The target is a bacterial acetyltransferase (GNAT) domain-containing protein: MIDIRHELSEYLYNFGGNIGYSIRPSERRKGYAKEMLRLALPYCRDDLGLSKVMISCITGNEGSRKTIIANGGIYENTLHEPDEGIDLERYWISLC

The starting design is a 64-residue minibinder with two helices: MDEEELEEILEFQKNLMKNIAKSYEAQVEKKKSKKEKKKKMKKFFKKLVKIFEKVFKIVLKKLN

The site is largely helical, with nonpolar target residues such as L8, F15, M36 and L39, bordered by loops and a strand running from K52 to C57. All structures and binding effects here come from computation, not measurement. Each step makes substitutions in the incumbent, the best binder so far.

Step 1. What does L48->I do in the binder's second helix?

Prediction: Affinity decreases. Leucine only grazes the target's own L48, and isoleucine keeps no lasting contact. Its branch near the backbone may suit the helix less well.

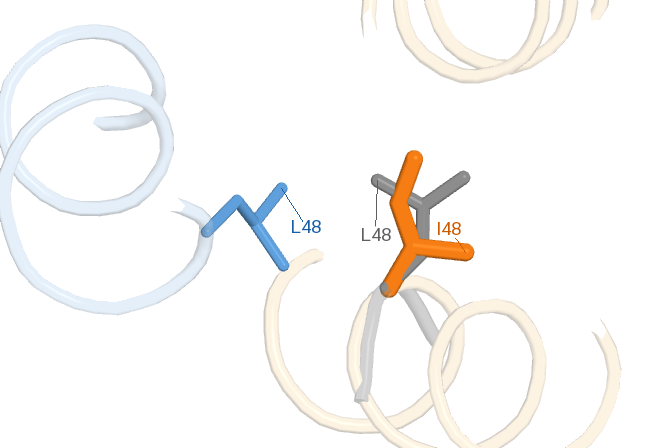
Binder L48->I near target L48, with the old side chain gray, the new one orange and target residues blue. These views use one predicted model apiece and draw its polar contacts as dashes; the text counts only contacts that most of the models share.

Step 2. How does A21->D, in the first helix, fare?

Prediction: The variant is expected to be a far weaker binder. Alanine rests against target I4, whereas the aspartate variant cannot be placed reliably. A charge beside that nonpolar side chain is probably costly.

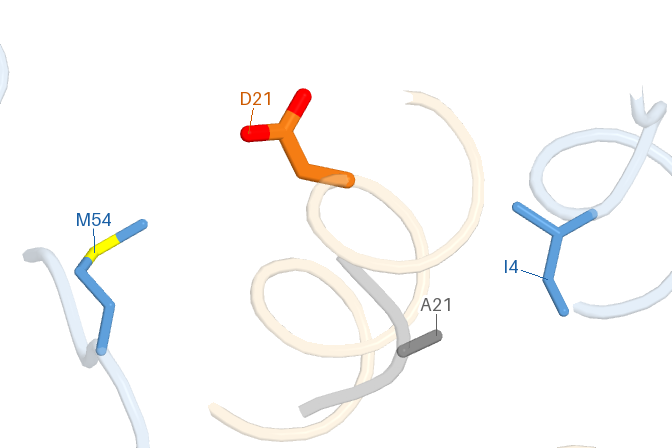
A21->D near target I4 and M54, with the variant laid onto the earlier pose.

Step 3. What follows from Q13->W?

Prediction: Affinity falls. Glutamine lies against target M36, and tryptophan additionally reaches F15 and I19. The extra contact does not pay, perhaps because the bulky ring strains the surrounding fit.

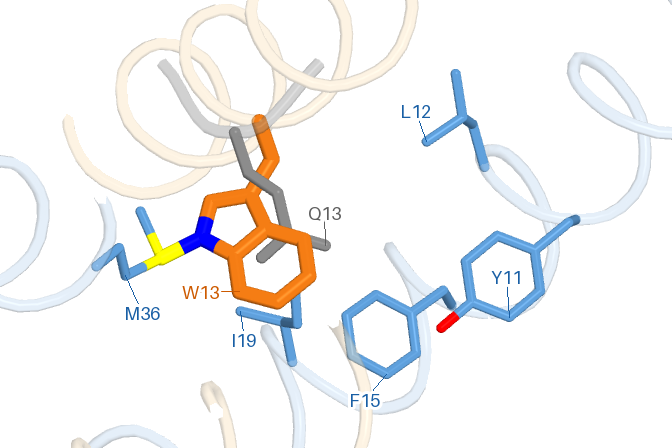
Q13->W among target Y11, L12, F15, I19 and M36.

Step 4. What about K14->A?

Prediction: Affinity is about unchanged, and the incumbent stays. Both residues touch target L12, suggesting that lysine's long, charged end adds little.

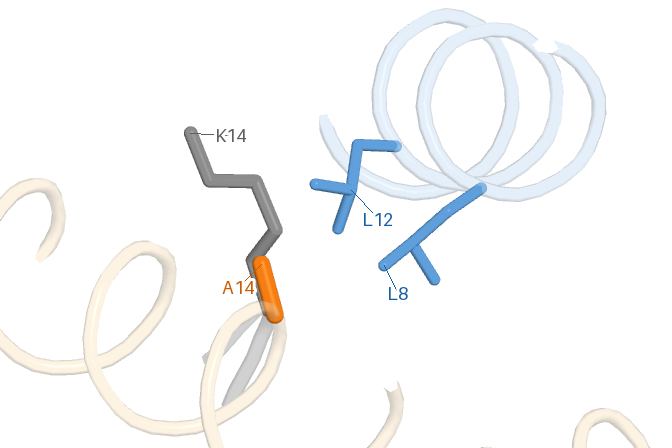
K14->A beside target L8 and L12.

Step 5. How do E5->Q and I58->F act together?

Prediction: The variant is expected to bind about as well and is not kept. Position 5 only skims a target loop either way, while phenylalanine takes over isoleucine's contact with target L39 without adding partners.

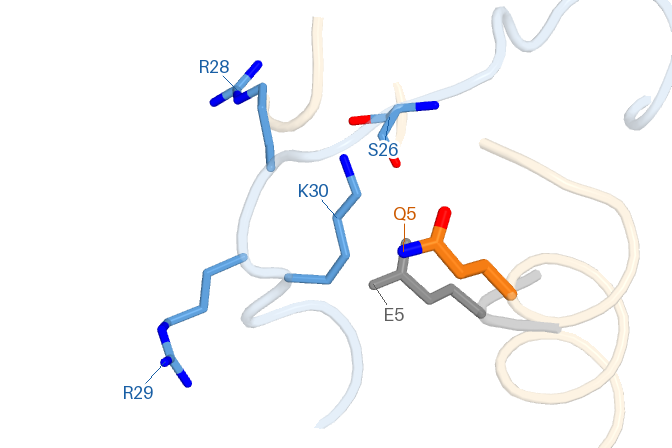
E5->Q near target S26, R28, R29 and K30.

Step 6. What is the effect of K22->Q?

Prediction: Affinity increases, giving a new incumbent. Lysine has no lasting contact, and glutamine just brushes target M54. Elsewhere, binder N19 gains a hydrogen bond to the backbone of target S56, binder S23 meets target V53, and binder L10 meets target F15. Removing the charge may help the helix settle against the strand.

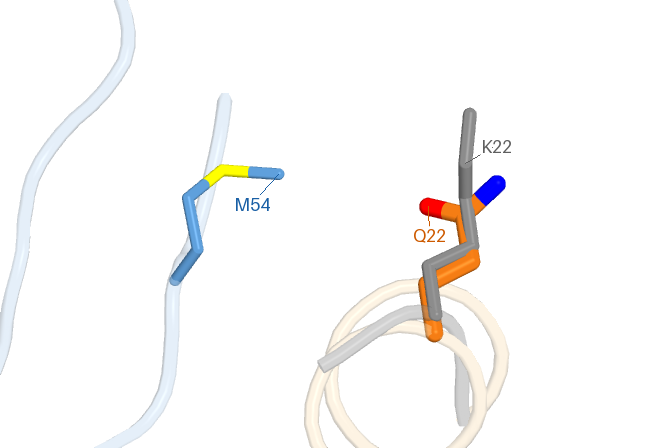
K22->Q beside target M54.

Step 7. What happens with F12->H and K42->E?

Prediction: A weaker binder is expected. Phenylalanine contacts target A33 and T67; the more polar histidine keeps A33 but trades T67 for Y21. Glutamate gives up lysine's contact with target I2, and binder N19 loses its new hydrogen bond. This step cannot separate the two substitutions.

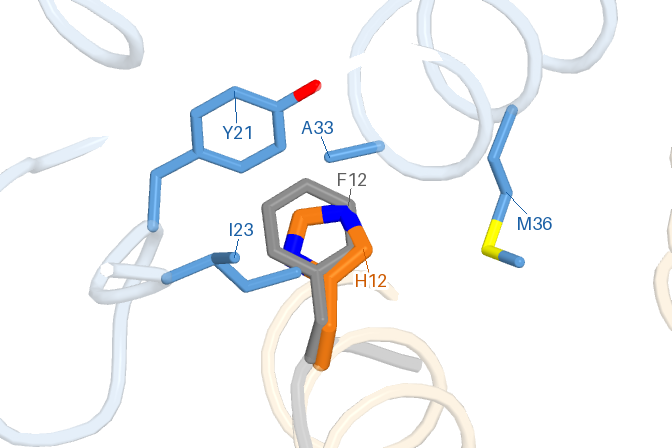
F12->H near target Y21, I23, A33 and M36, with the old binder laid onto the new pose.

Step 8. How does the pair Y24->I and F52->W fare?

Prediction: Affinity drops sharply. In the incumbent, Y24 rests on target L50, and F52 on target M36 and A40. The variant has no trustworthy placement. Shrinking one aromatic residue or enlarging the other could each spoil the fit.

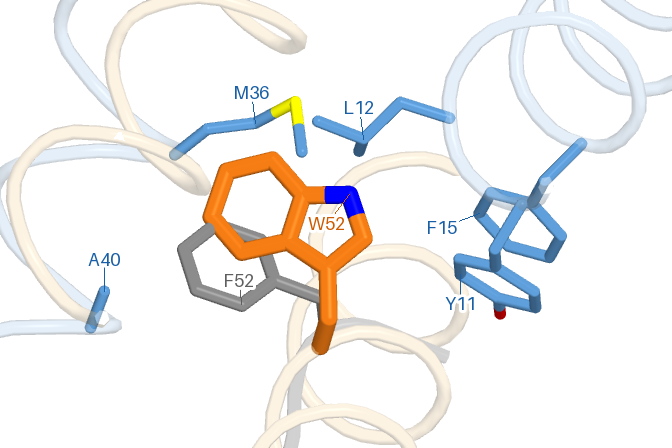
F52->W among target Y11, L12, F15, M36 and A40.

Step 9. What does K42->E do alone?

Prediction: Affinity holds roughly level, so the incumbent remains. Lysine's contact with target I2 disappears and seems dispensable. This points to F12->H as the likely problem in step 7, suggesting a preference for a nonpolar ring beside target A33.

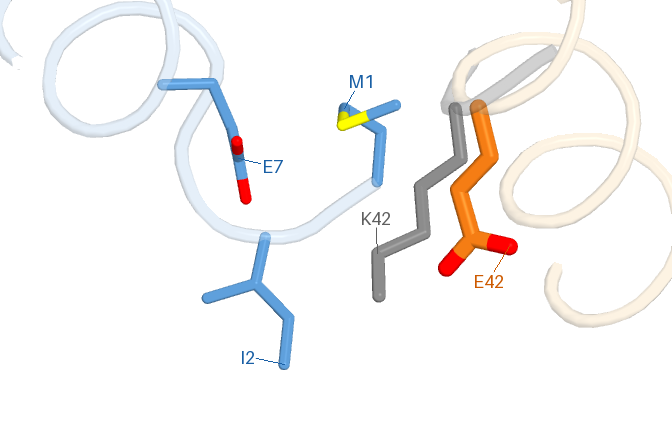
K42->E near target M1, I2 and E7.

Step 10. What comes of F44->K, L48->F and L60->M?

Prediction: The variant is expected to bind much more weakly. Position 44 exchanges its hold on target L48 for a glancing contact with D47. The new F48 reaches target L8 and L48, and methionine preserves the contact with target Y32. Losing the ring at 44 or crowding at 48 is plausible, but neither is isolated.

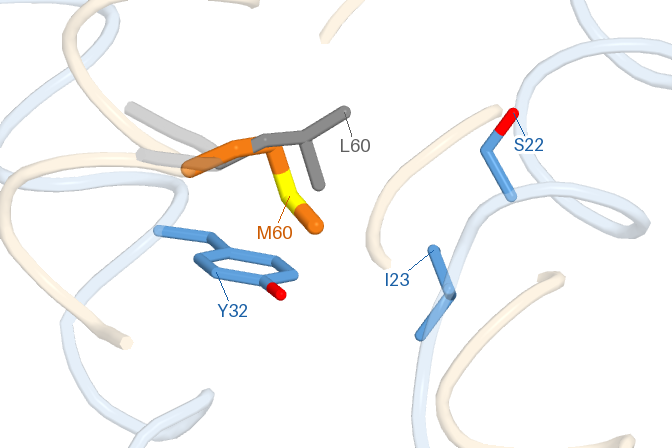
L60->M near target S22, I23 and Y32.

Step 11. What about M1->R with K54->F?

Prediction: Affinity decreases. Methionine lies against target I23 and Y32, whereas arginine finds no stable partner. Position 54 touches target Y43 either way. The lost nonpolar contact at the binder's tip may be responsible, though the substitutions come together.

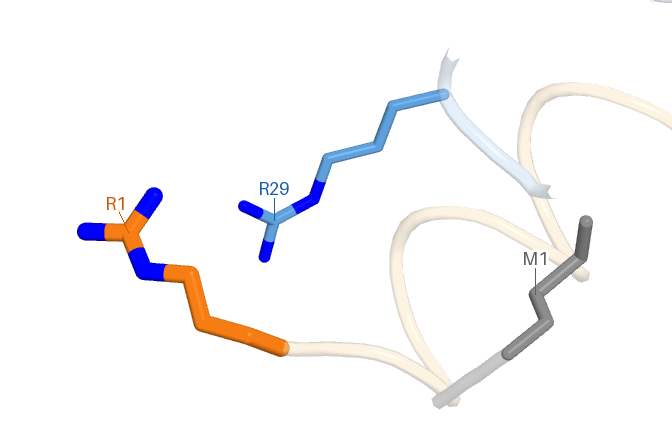
M1->R near target R29, with the old binder laid onto the new pose.

Step 12. How do N15->Q, K18->E and L63->F combine?

Prediction: The variant is expected to be a stronger binder and becomes the incumbent. Glutamine comes just within reach of target S56, while position 18 still only grazes target L8. Phenylalanine keeps leucine's contacts with target G31 and Y32 and adds E35. A broader ring may cover this edge better, but the gain belongs to the set.

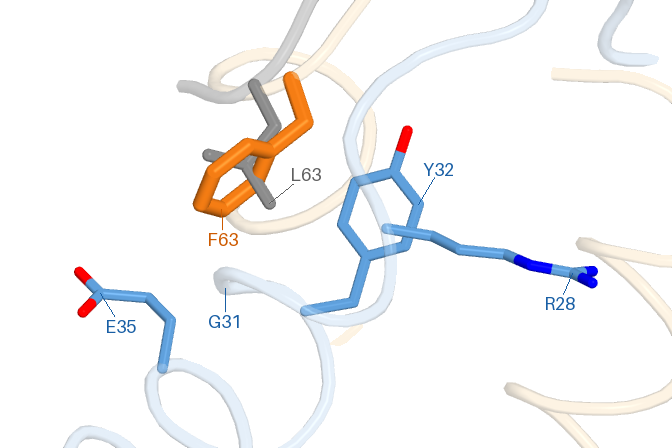
L63->F near target R28, G31, Y32 and E35.

Step 13. What follows from I9->T and K34->Y?

Prediction: Affinity declines. Isoleucine sits against target Y32, but the smaller, more polar threonine only skims Y32 and M36. Position 34 stays clear of the target, making position 9 the likelier, though unproven, cause.

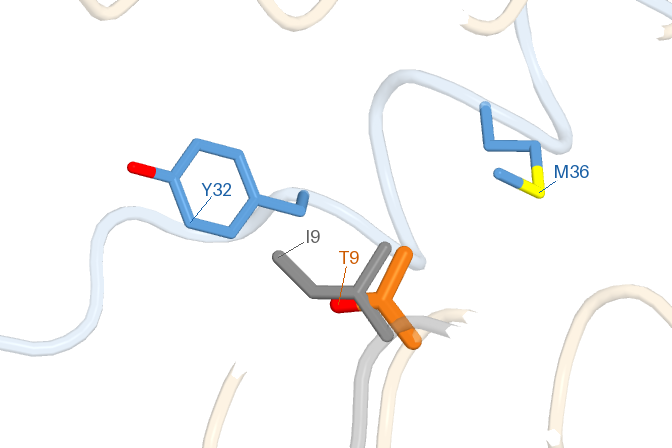
I9->T beside target Y32 and M36.

Step 14. What does M1->V do?

Prediction: A weaker binder is expected. Valine retains the contact with target I23 and the backbone hydrogen bond to R24, but misses Y32. Together with step 11, this suggests that the position needs both length and nonpolar character.

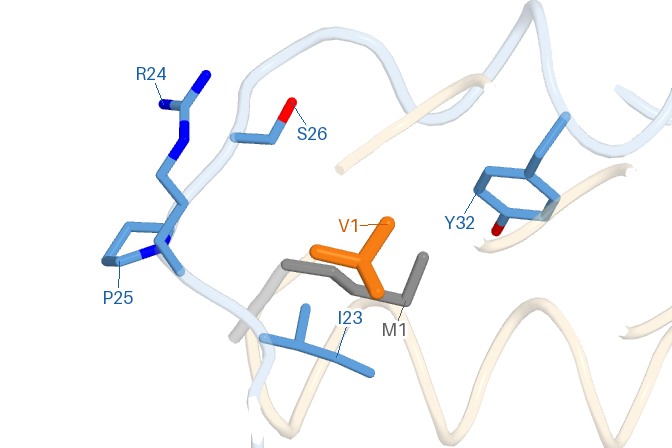
M1->V near target I23, R24, P25, S26 and Y32.

Step 15. How does S23->N fare?

Prediction: Affinity falls steeply. Like serine, asparagine touches target V53 and hydrogen-bonds to the M54 backbone. However, binder N19 loses both its hydrogen bonds to target S56, so the larger side chain may disturb the helix's seating along the strand.

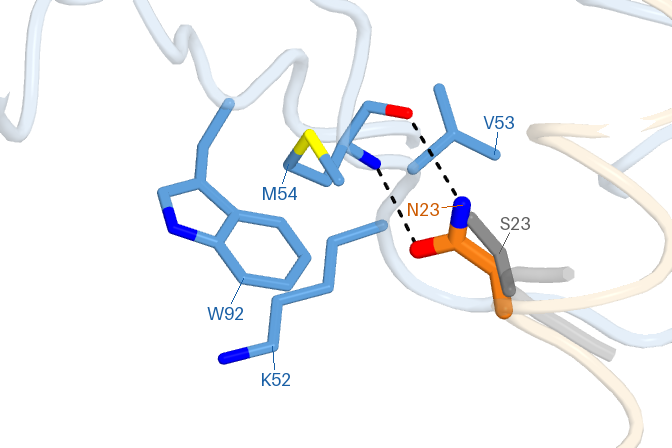
S23->N near target K52, V53, M54 and W92.

Step 16. And S23->Y?

Prediction: Affinity decreases. Tyrosine reaches target K52 and W92, abandoning V53 and the bond to M54. Binder I20 and Y24 also lose target C44 and L50, again suggesting limited room. The contacts do not clearly explain why asparagine fares worse.

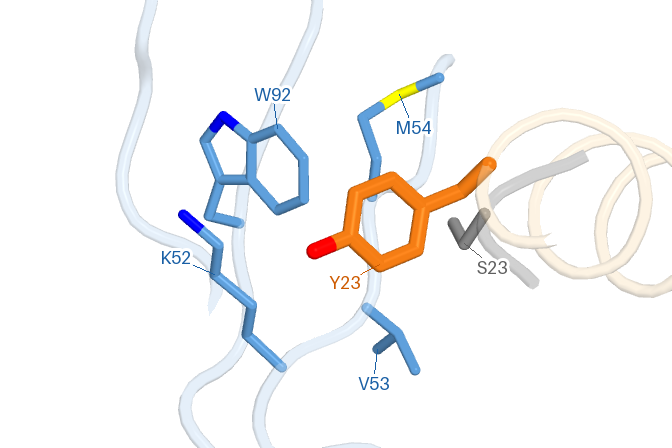
S23->Y near target K52, V53, M54 and W92.

Step 17. What happens with K14->A, F45->K and L60->V?

Prediction: The variant is expected to bind more weakly. Lysine 45 keeps phenylalanine's partners, target I4 and E7, and adds a salt bridge to D3. Alanine 14 loosens the contact with target L12, and position 60 has no firm contact either way. Since K14->A was neutral earlier, the salt bridge may be poor compensation for the ring, though valine could also destabilize the helix.

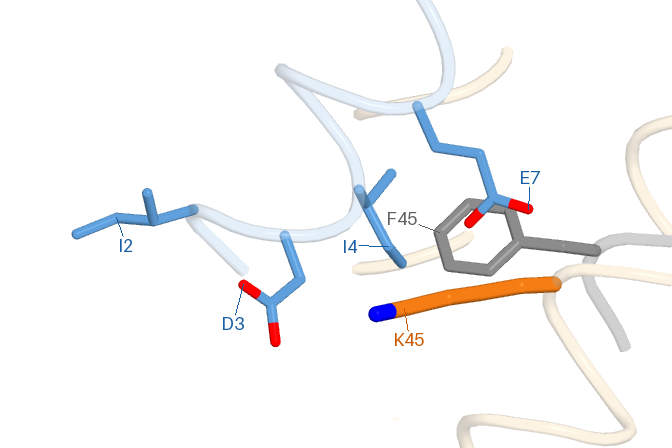
F45->K near target I2, D3, I4 and E7.

Step 18. What is the effect of S23->T with I58->L?

Prediction: Affinity rises, and both substitutions are kept. Threonine preserves the contact with target V53 and the bond to the M54 backbone, while leucine touches target L39 more lightly than isoleucine does. Binder L16 gains target I55, and binder V55 gains target A40. Threonine may be compact enough to fit and leucine may favor the helix, but neither is tested alone.

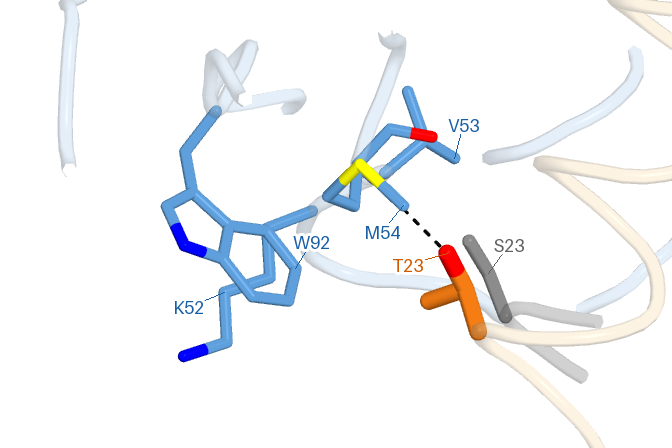
S23->T near target K52, V53, M54 and W92.

The best design carries N15->Q, K18->E, K22->Q, S23->T, I58->L and L63->F. It has a confidently modelled interface and is expected to be a far stronger binder than the start: MDEEELEEILEFQKQLMENIAQTYEAQVEKKKSKKEKKKKMKKFFKKLVKIFEKVFKLVLKKFN

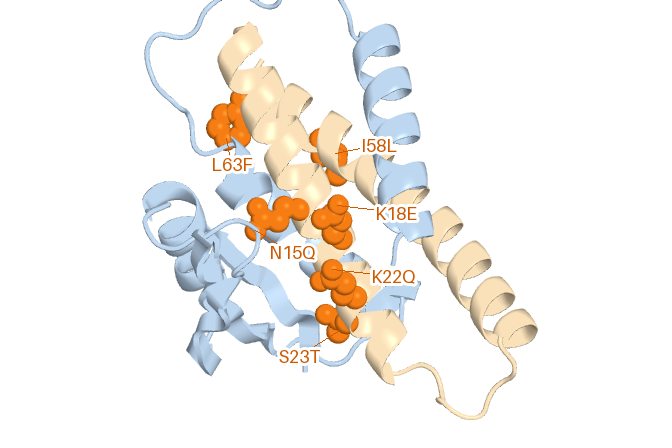
The final complex, with the target pale blue, the binder pale orange and side chains that differ from the start as orange spheres.

For this target, the predictions favor a nonpolar core with a polar edge. Binder L16, F52, V55, F56 and V59 surround target M36, while binder Y24, F44 and F45 cover target L50, L48 and I4, respectively. Around target Y32, the favored residues are a long nonpolar methionine at binder position 1, isoleucine at 9 and, as part of a combined change, phenylalanine at 63.

Along the target's strand, the predictions favor binder N19 bonding to S56, neutral glutamine over lysine at binder position 22, and a small hydroxyl side chain at 23 bonding to the M54 backbone. They disfavor aspartate at binder position 21, asparagine or tyrosine at 23, tryptophan at 13, isoleucine at 48 and probably histidine at 12. Added contacts alone do not ensure higher predicted affinity.